Q: What surface of the target does this binder cover?

A: It is a patch of strands, helices and adjoining loops on a bacterial diguanylate cyclase (GGDEF) domain-containing protein.

Q: Here is the target sequence: MNDLQLDDFKTDENAAMVLLVDDQAMIGEAVRRGLSSEENIDFHFCADPHQAIAHAVRIKPTVILQDLVMPGLDGLSLVREYRNHPATRDIPIIVLSTKEDR

And here is the starting binder, a nanobody: QVQLVESGGGLVQAGGTLKLSCAASGSTRGIILEAWYRQAPGKQRELVASILVGGVPFYADSVKGRFTISKDNAENTLYLRMNSLKPEDTAVYYCKALQLRRGNAYDYWGQGTQVTVSS

Modelled complex:
């Protein structure tokens, strides 16, 4: 009885979820538009690095795209926080090299 | 599966220009990030430039203002135009693609193309 209901819910397991952490909203909009034809990829944009861990815990992304150069926060510090949190420590993180100002 | 093939490397004098190409073939849906990396002899591989789906580019400090990454979606080809080349740009350049499919992430790499900048 119960096994039949569980089988009905398995289709969502294969969806991919991208979390982009970048303080520039136009980058989030460009990625969203570029993904619009990718029906099996969900997209979440986080502009506030101080909220990044909470978002990652909530949405459980397949991959985190992380900008290292953000105002007010060292992106490498945020990478360490992902690795310290049990819910996010195994999520792949892809670092983006953004060179606006050094 | 995705196959990446680089071309356009070679020998050039300092101050010169080269344009690298990376042709992608196979099942290319779901590619969300493409990049150029380079590795000089005895050094670790380093990111040179990347481009997100949607066309947003990122550059390492060492190449900003000199190199331009771009993508031709119709030809499934990633480019790196390298201007004002310096001897320290000498390396094997690799193309990379990140693909998301069925809840998983996959990295693909080309076999590399040599760039040599003589003084």
């Amino acid at each position: 009885m119960n096994d039949l209901q569980l089988d009905d819910f398995k289709t969502d397991e294969n969806a991919a979820m991208v979390l982009l952490v970048d303080d520039q909203a136009m980058i989030g909009e460009a990625v969203r538009r570029g993904l619009s034809s990718e029906e099996n990829i969900d997209f979440h944009f986080c502009a506030d690095p101080h909220q990044a861990i909470a978002h990652a815990v909530r949405i459980k992304p397949t991959v985190i795209l992380q900008d290292l150069v953000m105002p007010g926060l060292d992106g490498l510090s945020l990478v360490r926080e992902y690795r310290n949190h049990p819910a996010t420590r195994d999520i792949p993180i892809i670092v983006l090299s953004t060179k606006e100002d050094r | 599966q995705v196959q990446l093939v680089e071309s356009g490397g070679g020998l050039v004098q300092a101050g010169g220009t080269l344009k690298l190409s990376c042709a992608a073939s196979g099942s290319t849906r779901g590619i969300i990030l493409e990049a150029w990396y380079r590795q000089a002899p005895g050094k670790q591989r380093e990111l040179v430039a990347s481009i997100l789906v949607g066309g947003v580019p990122f550059y390492a400090d060492s190449v900003k203002g000199r190199f331009t990454i771009s993508k031709d979606n119709a030809e499934n080809t990633l480019y790196l135009r390298m201007n004002s080349l310096k001897p320290e740009d000498t390396a094997v350049y690799y193309c990379k693609a990140l693909q998301l499919r069925r809840g998983n992430a996959y990295d693909y790499w080309g076999q590399g193309t040599q760039v040599t900048v003589s003084s």

How should I read the results?

A: All structures and binding outcomes here are computational estimates, and none has been measured. Each variant is compared with the parent sequence, meaning the best design so far. Mutations are always in the binder, which is numbered sequentially rather than by an antibody scheme.

Q: Rate methionine in place of Leu33 with phenylalanine in place of Leu100: helps, hurts, or neutral?

A: Hurts, by prediction. These CDR1 and CDR3 positions stay hydrophobic but change shape. Neither this variant nor the starting design is placed reliably on the target, so contacts cannot explain the result.

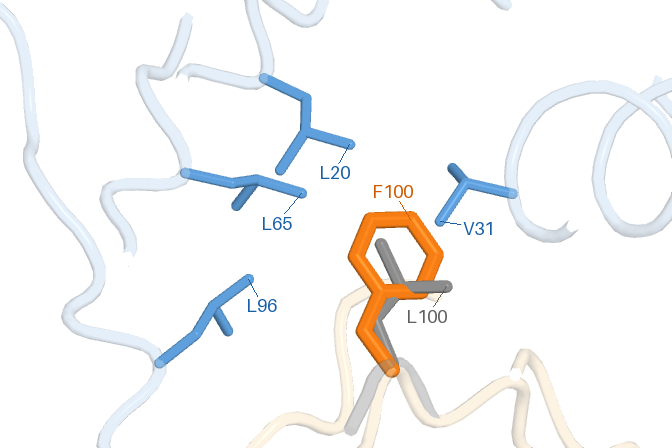
Phenylalanine in place of Leu100 near target Val31 and Leu96, designs superimposed, with the old side chain gray, the new one orange and target residues blue. The close-ups each come from a single predicted structure, whose polar contacts are dashed; the text follows the consensus of the predictions, so the two can differ.

Q: What is the expected affinity change for tyrosine in place of Leu52 with proline in place of Val56?

A: A decrease is expected. Tyrosine adds bulk to CDR2 and proline restricts its backbone, but without a dependable model of the complex, the cause stays open.

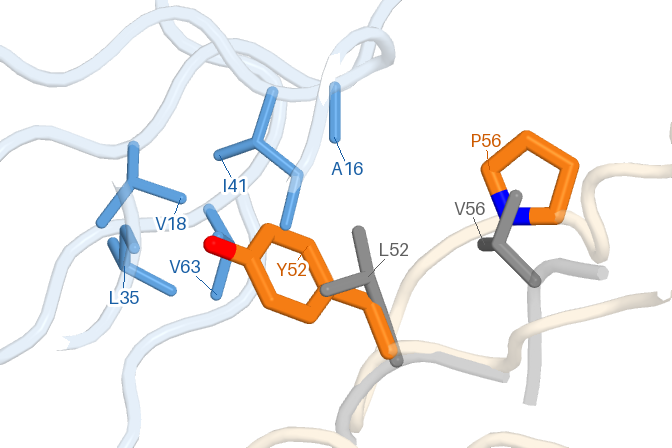
Tyrosine in place of Leu52 and proline in place of Val56, designs superimposed, with target Val18, Leu35 and Ile41.

Q: True or false: arginine in place of Asn104 would cost the binder some binding.

A: False; it gains a great deal of predicted binding and becomes the parent sequence. The binder now settles into a credible position. Yet Arg104, in CDR3, only grazes target Thr62, so its direct contact does little to explain why a longer, positive side chain helps so much.

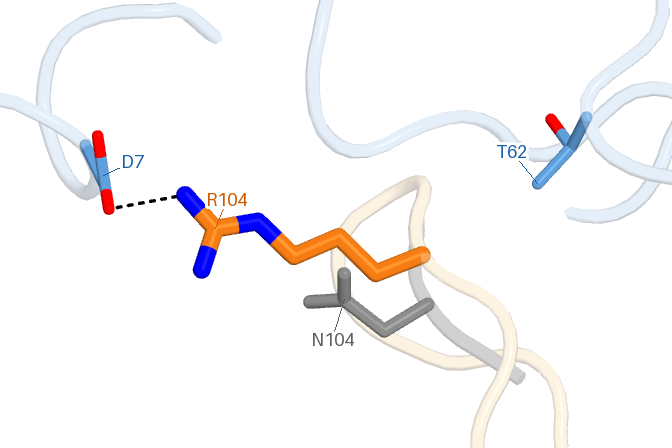
Arginine in place of Asn104, with target Asp7 and Thr62.

Q: Does lysine in place of Leu98 make this binder stickier?

A: No, far less sticky in the prediction. Leu98 in CDR3 lightly touches target Val63, Leu65 and Ile94, whereas the lysine variant has no clear placement. Those hydrophobic strand residues probably make poor neighbors for a charge.

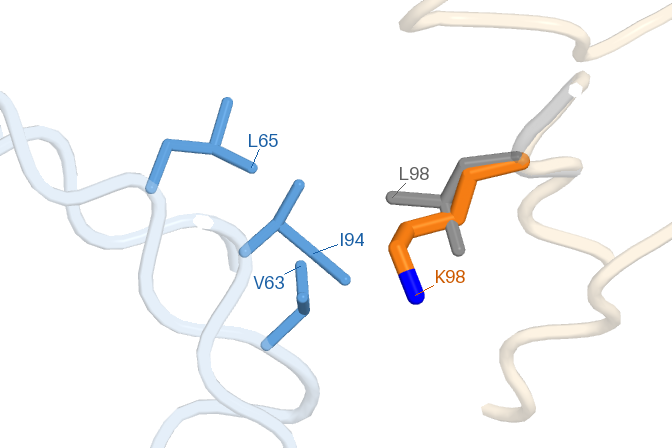
Lysine in place of Leu98, designs superimposed, with target Val63, Leu65 and Ile94.

Q: Could valine in place of Leu100 cost the binder some grip?

A: Yes, the modelled grip loosens. Leucine rests against target Ala16, Ile41 and Val63, while the shorter valine keeps only Ala16. Elsewhere, binder Ile32 and Leu33 gain packing with target Val18 and Leu96 respectively, and binder Gly103 gains a backbone hydrogen bond with target Ala15, but these apparently do not compensate.

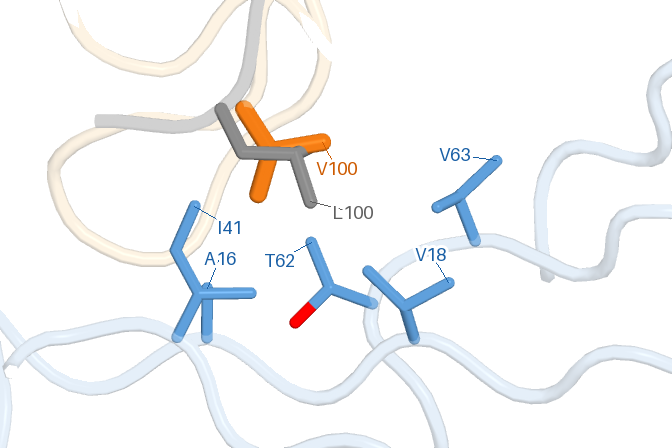
Valine in place of Leu100, with target Ala16, Ile41 and Val63.

Q: Is binding lost with methionine in place of Glu34?

A: Yes, predicted binding declines. Neither side chain at this CDR1 position makes lasting contact with the target, so the interface does not explain the cost of removing the charge.

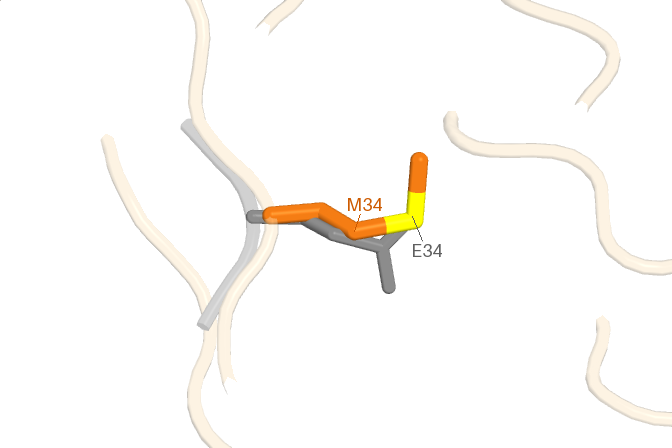
Methionine in place of Glu34, with no target residue close enough to draw.

Q: How would you rate phenylalanine in place of Leu52 with glutamate in place of Arg102?

A: It hurts computed binding badly. In the parent sequence, Leu52 nestles against target Val31 and Leu96, and Arg102 in CDR3 brushes target Glu13 and Asn14. The variant cannot be placed reliably. The ring may crowd its site, the reversed charge may repel target Glu13, or both.

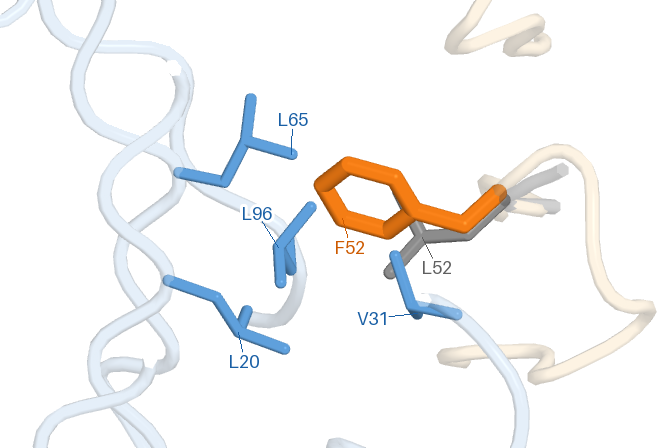
Phenylalanine in place of Leu52, designs superimposed, with target Val31 and Leu96.

Q: What affinity change is expected for methionine in place of Phe58?

A: A large predicted decrease. Phe58 in CDR2 lies against target Ile27, Leu96 and Ser97, and with methionine no convincing complex emerges. A flexible chain probably cannot replace the ring's broad, rigid surface.

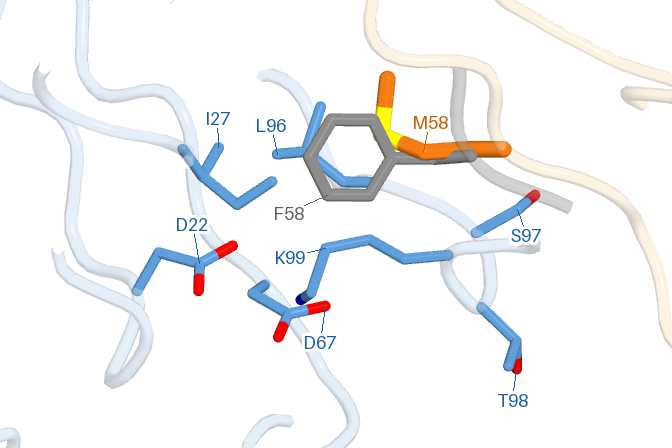
Methionine in place of Phe58, with target Ile27, Leu96 and Ser97.

Q: True or false: valine in place of Leu100 with glutamate in place of Asp107 would cost some binding.

A: False; predicted binding improves, and both CDR3 mutations join the parent sequence. Val100 keeps target Ala16 and trades Ile41 and Val63 for Val18. Glu107 just reaches target Ile94, where aspartate has no stable contact. Binder Ile32 also gains packing with target Val18 and Leu65, and the backbone of binder Gly30 hydrogen-bonds to target Glu38.

Since valine alone is unfavorable, glutamate makes the difference in that background, perhaps by shifting how the loops sit. Its effect without valine is unknown.

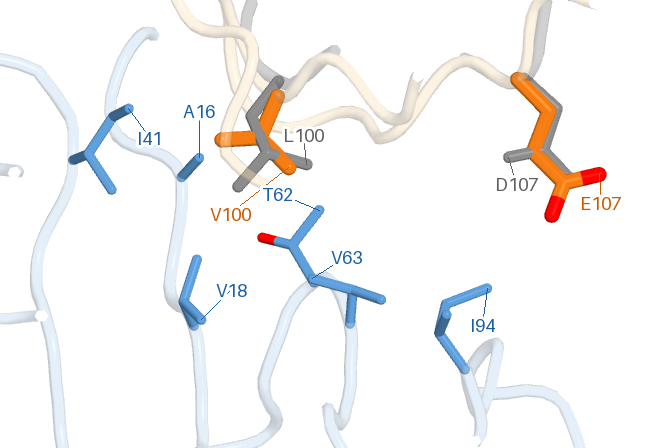
Valine in place of Leu100 and glutamate in place of Asp107, with target Ala16, Val18 and Ile94.

Q: Does alanine in place of Pro57 make the binder stickier?

A: No, it is predicted to be about equally sticky, and the parent sequence stays. Neither residue at this CDR2 position holds a target contact. Binder Ala105 gains packing with target Val63 while binder Gly30 loses its bond to target Glu38, changes that may cancel.

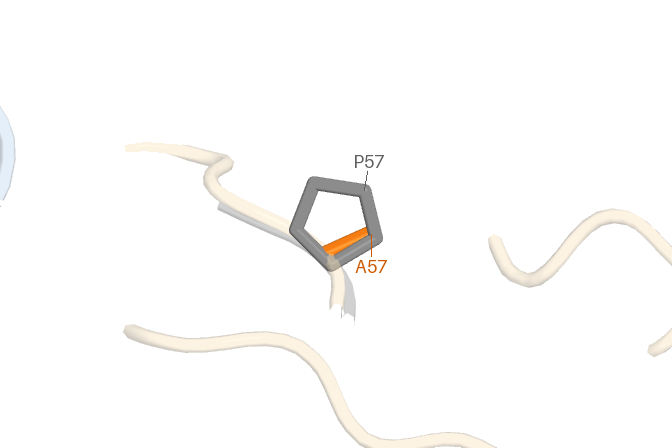
Alanine in place of Pro57, with no target residue close enough to draw.

Q: Could isoleucine in place of Arg101 cost some grip?

A: Yes, the computed grip loosens sharply. Arg101 has no persistent target partner, yet the binder's placement becomes uncertain with isoleucine. Contacts do not explain this, though a branched hydrophobic residue might alter the shape of CDR3.

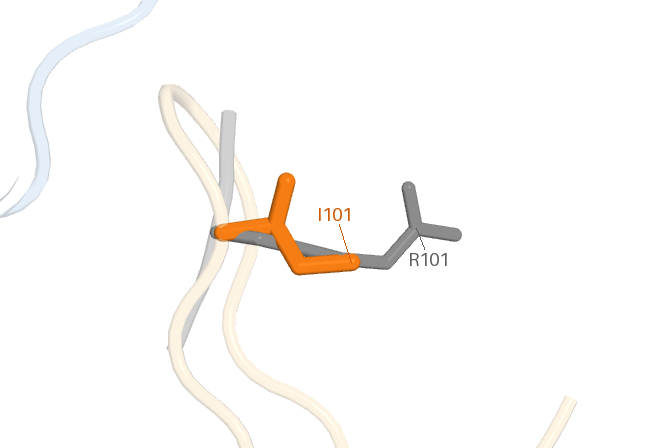
Isoleucine in place of Arg101, designs superimposed, with no target residue close enough to draw.

Q: Is binding lost when methionine in place of Glu34 accompanies isoleucine in place of Arg101?

A: Yes, predicted binding falls steeply. Neither original residue steadily touches the target, and the variant finds no trustworthy position. Each mutation is also unfavorable separately, and combining them brings no rescue.

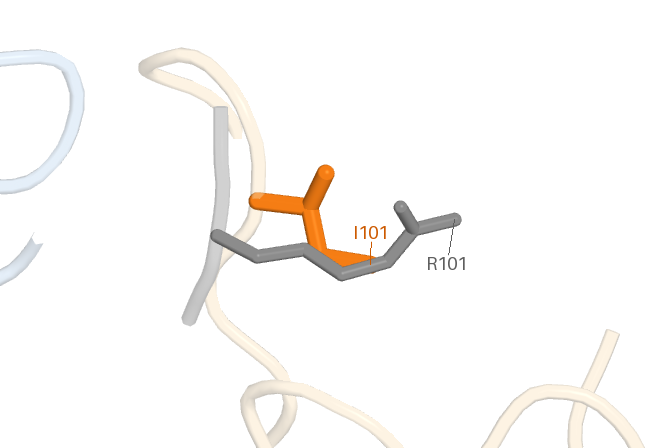
Isoleucine in place of Arg101 in the double variant, with no target residue close enough to draw.

Q: Rate valine in place of Ile31: helps, hurts, or neutral?

A: Neutral, by prediction, so the parent sequence keeps isoleucine. Neither side chain engages the target consistently, which may be why CDR1 tolerates the trim. Binder Leu47, in the framework, picks up packing with target Leu96 without evident benefit.

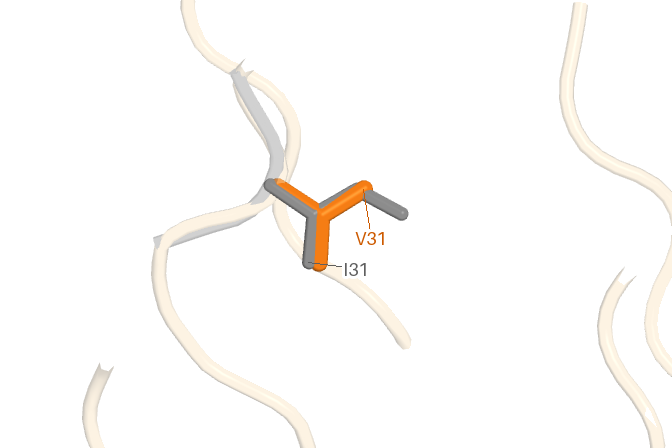
Valine in place of Ile31, with no target residue close enough to draw.

Q: What is the expected affinity change for leucine in place of Gly103?

A: A large decrease is expected. Gly103 in CDR3 forms a backbone-to-backbone hydrogen bond with target Asn14. Leucine loses it and merely skims target Ala15 and Thr62, while binder Val100 loses its packing with target Val18. Glycine's small size and flexibility probably let the backbones meet.

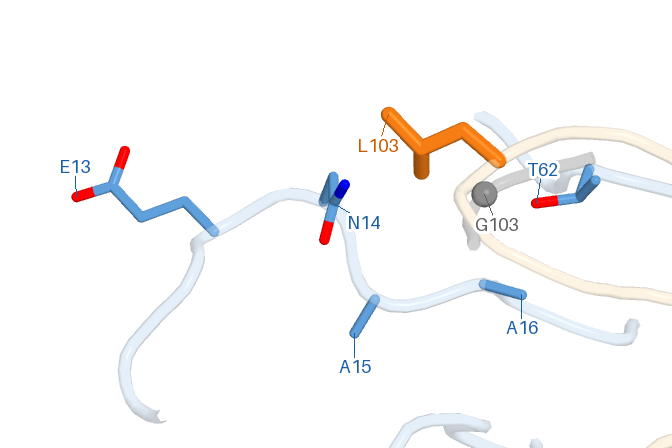
Leucine in place of Gly103, with target Asn14, Ala15 and Thr62.

Q: True or false: tyrosine in place of Arg29 with histidine in place of Val53 would cost some binding.

A: True, much of the predicted binding is lost. Arg29 in CDR1 forms a salt bridge with target Glu38, and Val53 in CDR2 sits against the target helix at Gly34 and Leu35. The variant has no well-defined placement. Tyrosine lacks the positive charge and histidine is larger and more polar than valine, so either could be responsible.

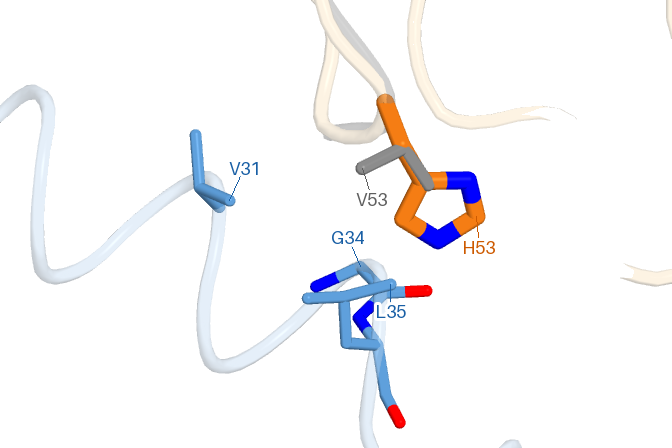
Histidine in place of Val53, designs superimposed, with target Val31, Gly34 and Leu35.

Q: Does serine in place of Gly54 with glycine in place of Tyr59 make the binder stickier?

A: No, far less sticky as modelled. In the parent sequence's CDR2, Gly54 lightly meets target Ala30 and Gly34, and Tyr59 brushes target Ser97 and Thr98. The variant sits differently, with Ser54 against target Val63 and Gly59 lacking a stable partner. Removing one glycine and adding another may reshape the loop, but their effects cannot be separated.

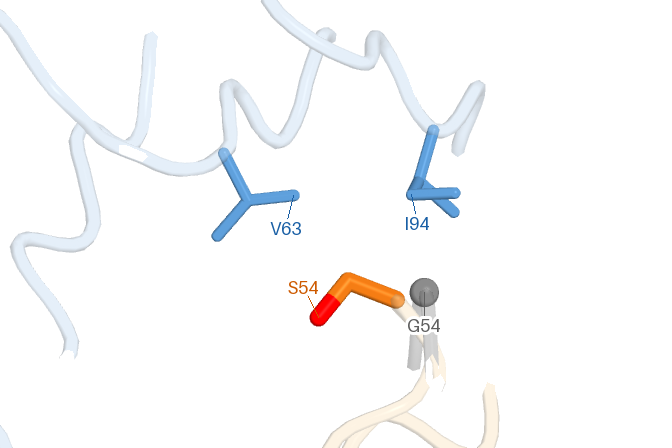
Serine in place of Gly54, designs superimposed, with target Val63 and Ile94.

Q: Could tyrosine in place of Leu52 with leucine in place of Val100 cost some grip?

A: Yes, the predicted grip loosens greatly. Leu52 fits against target Val31 and Leu96, and Val100 against target Ala16 and Val18, but the variant yields no reliable complex. Every variant with a ring at binder position 52 fares worse, which suggests crowding, although each also carries another mutation.

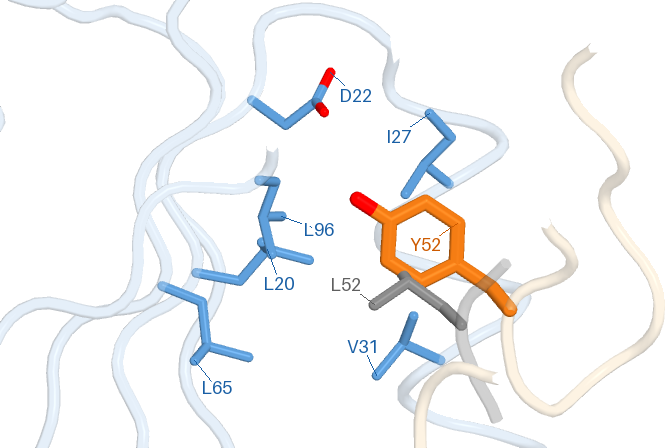
Tyrosine in place of Leu52, with target Leu20, Val31 and Leu96.

Q: Which design comes out best overall?

A: It has valine in place of Leu100, arginine in place of Asn104 and glutamate in place of Asp107. Its predicted binding is far better than the starting design's, with moderate confidence in the modelled interface.

Its sequence is: QVQLVESGGGLVQAGGTLKLSCAASGSTRGIILEAWYRQAPGKQRELVASILVGGVPFYADSVKGRFTISKDNAENTLYLRMNSLKPEDTAVYYCKALQVRRGRAYEYWGQGTQVTVSS

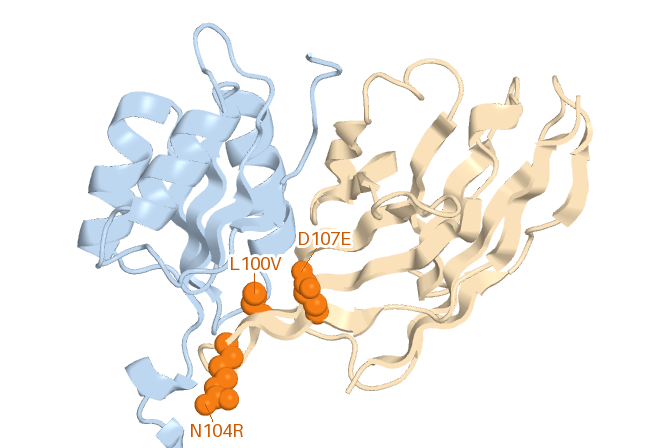
The whole final complex, with the target pale blue, the binder pale orange and side chains that differ from the start as orange spheres.

Q: What does this target want from a binder?

A: The predictions favor closely fitted hydrophobic side chains over its strands and neighboring helix. In CDR2, that means aromatic Phe58 against target Ile27 and Leu96, with aliphatic Leu52, Val53 and Val56 along the helix. Binder Ile32, Leu33, Leu98 and Val100 cover target Ala16, Val18, Leu65 and Ile94.

Around that core, the favored design pairs positive Arg29 and the Gly30 backbone with target Glu38, and keeps glycine at 103 for the backbone bond to target Asn14. The predictions also favor binder Arg104, Arg101 and Glu34 despite little or no direct contact, and Val100 only in company with Glu107.

They argue against lysine at binder position 98, methionine at 34 or 58, isoleucine at 101 and bulk at 103. Rings at 52 also look unfavorable, though that evidence comes only from paired mutations.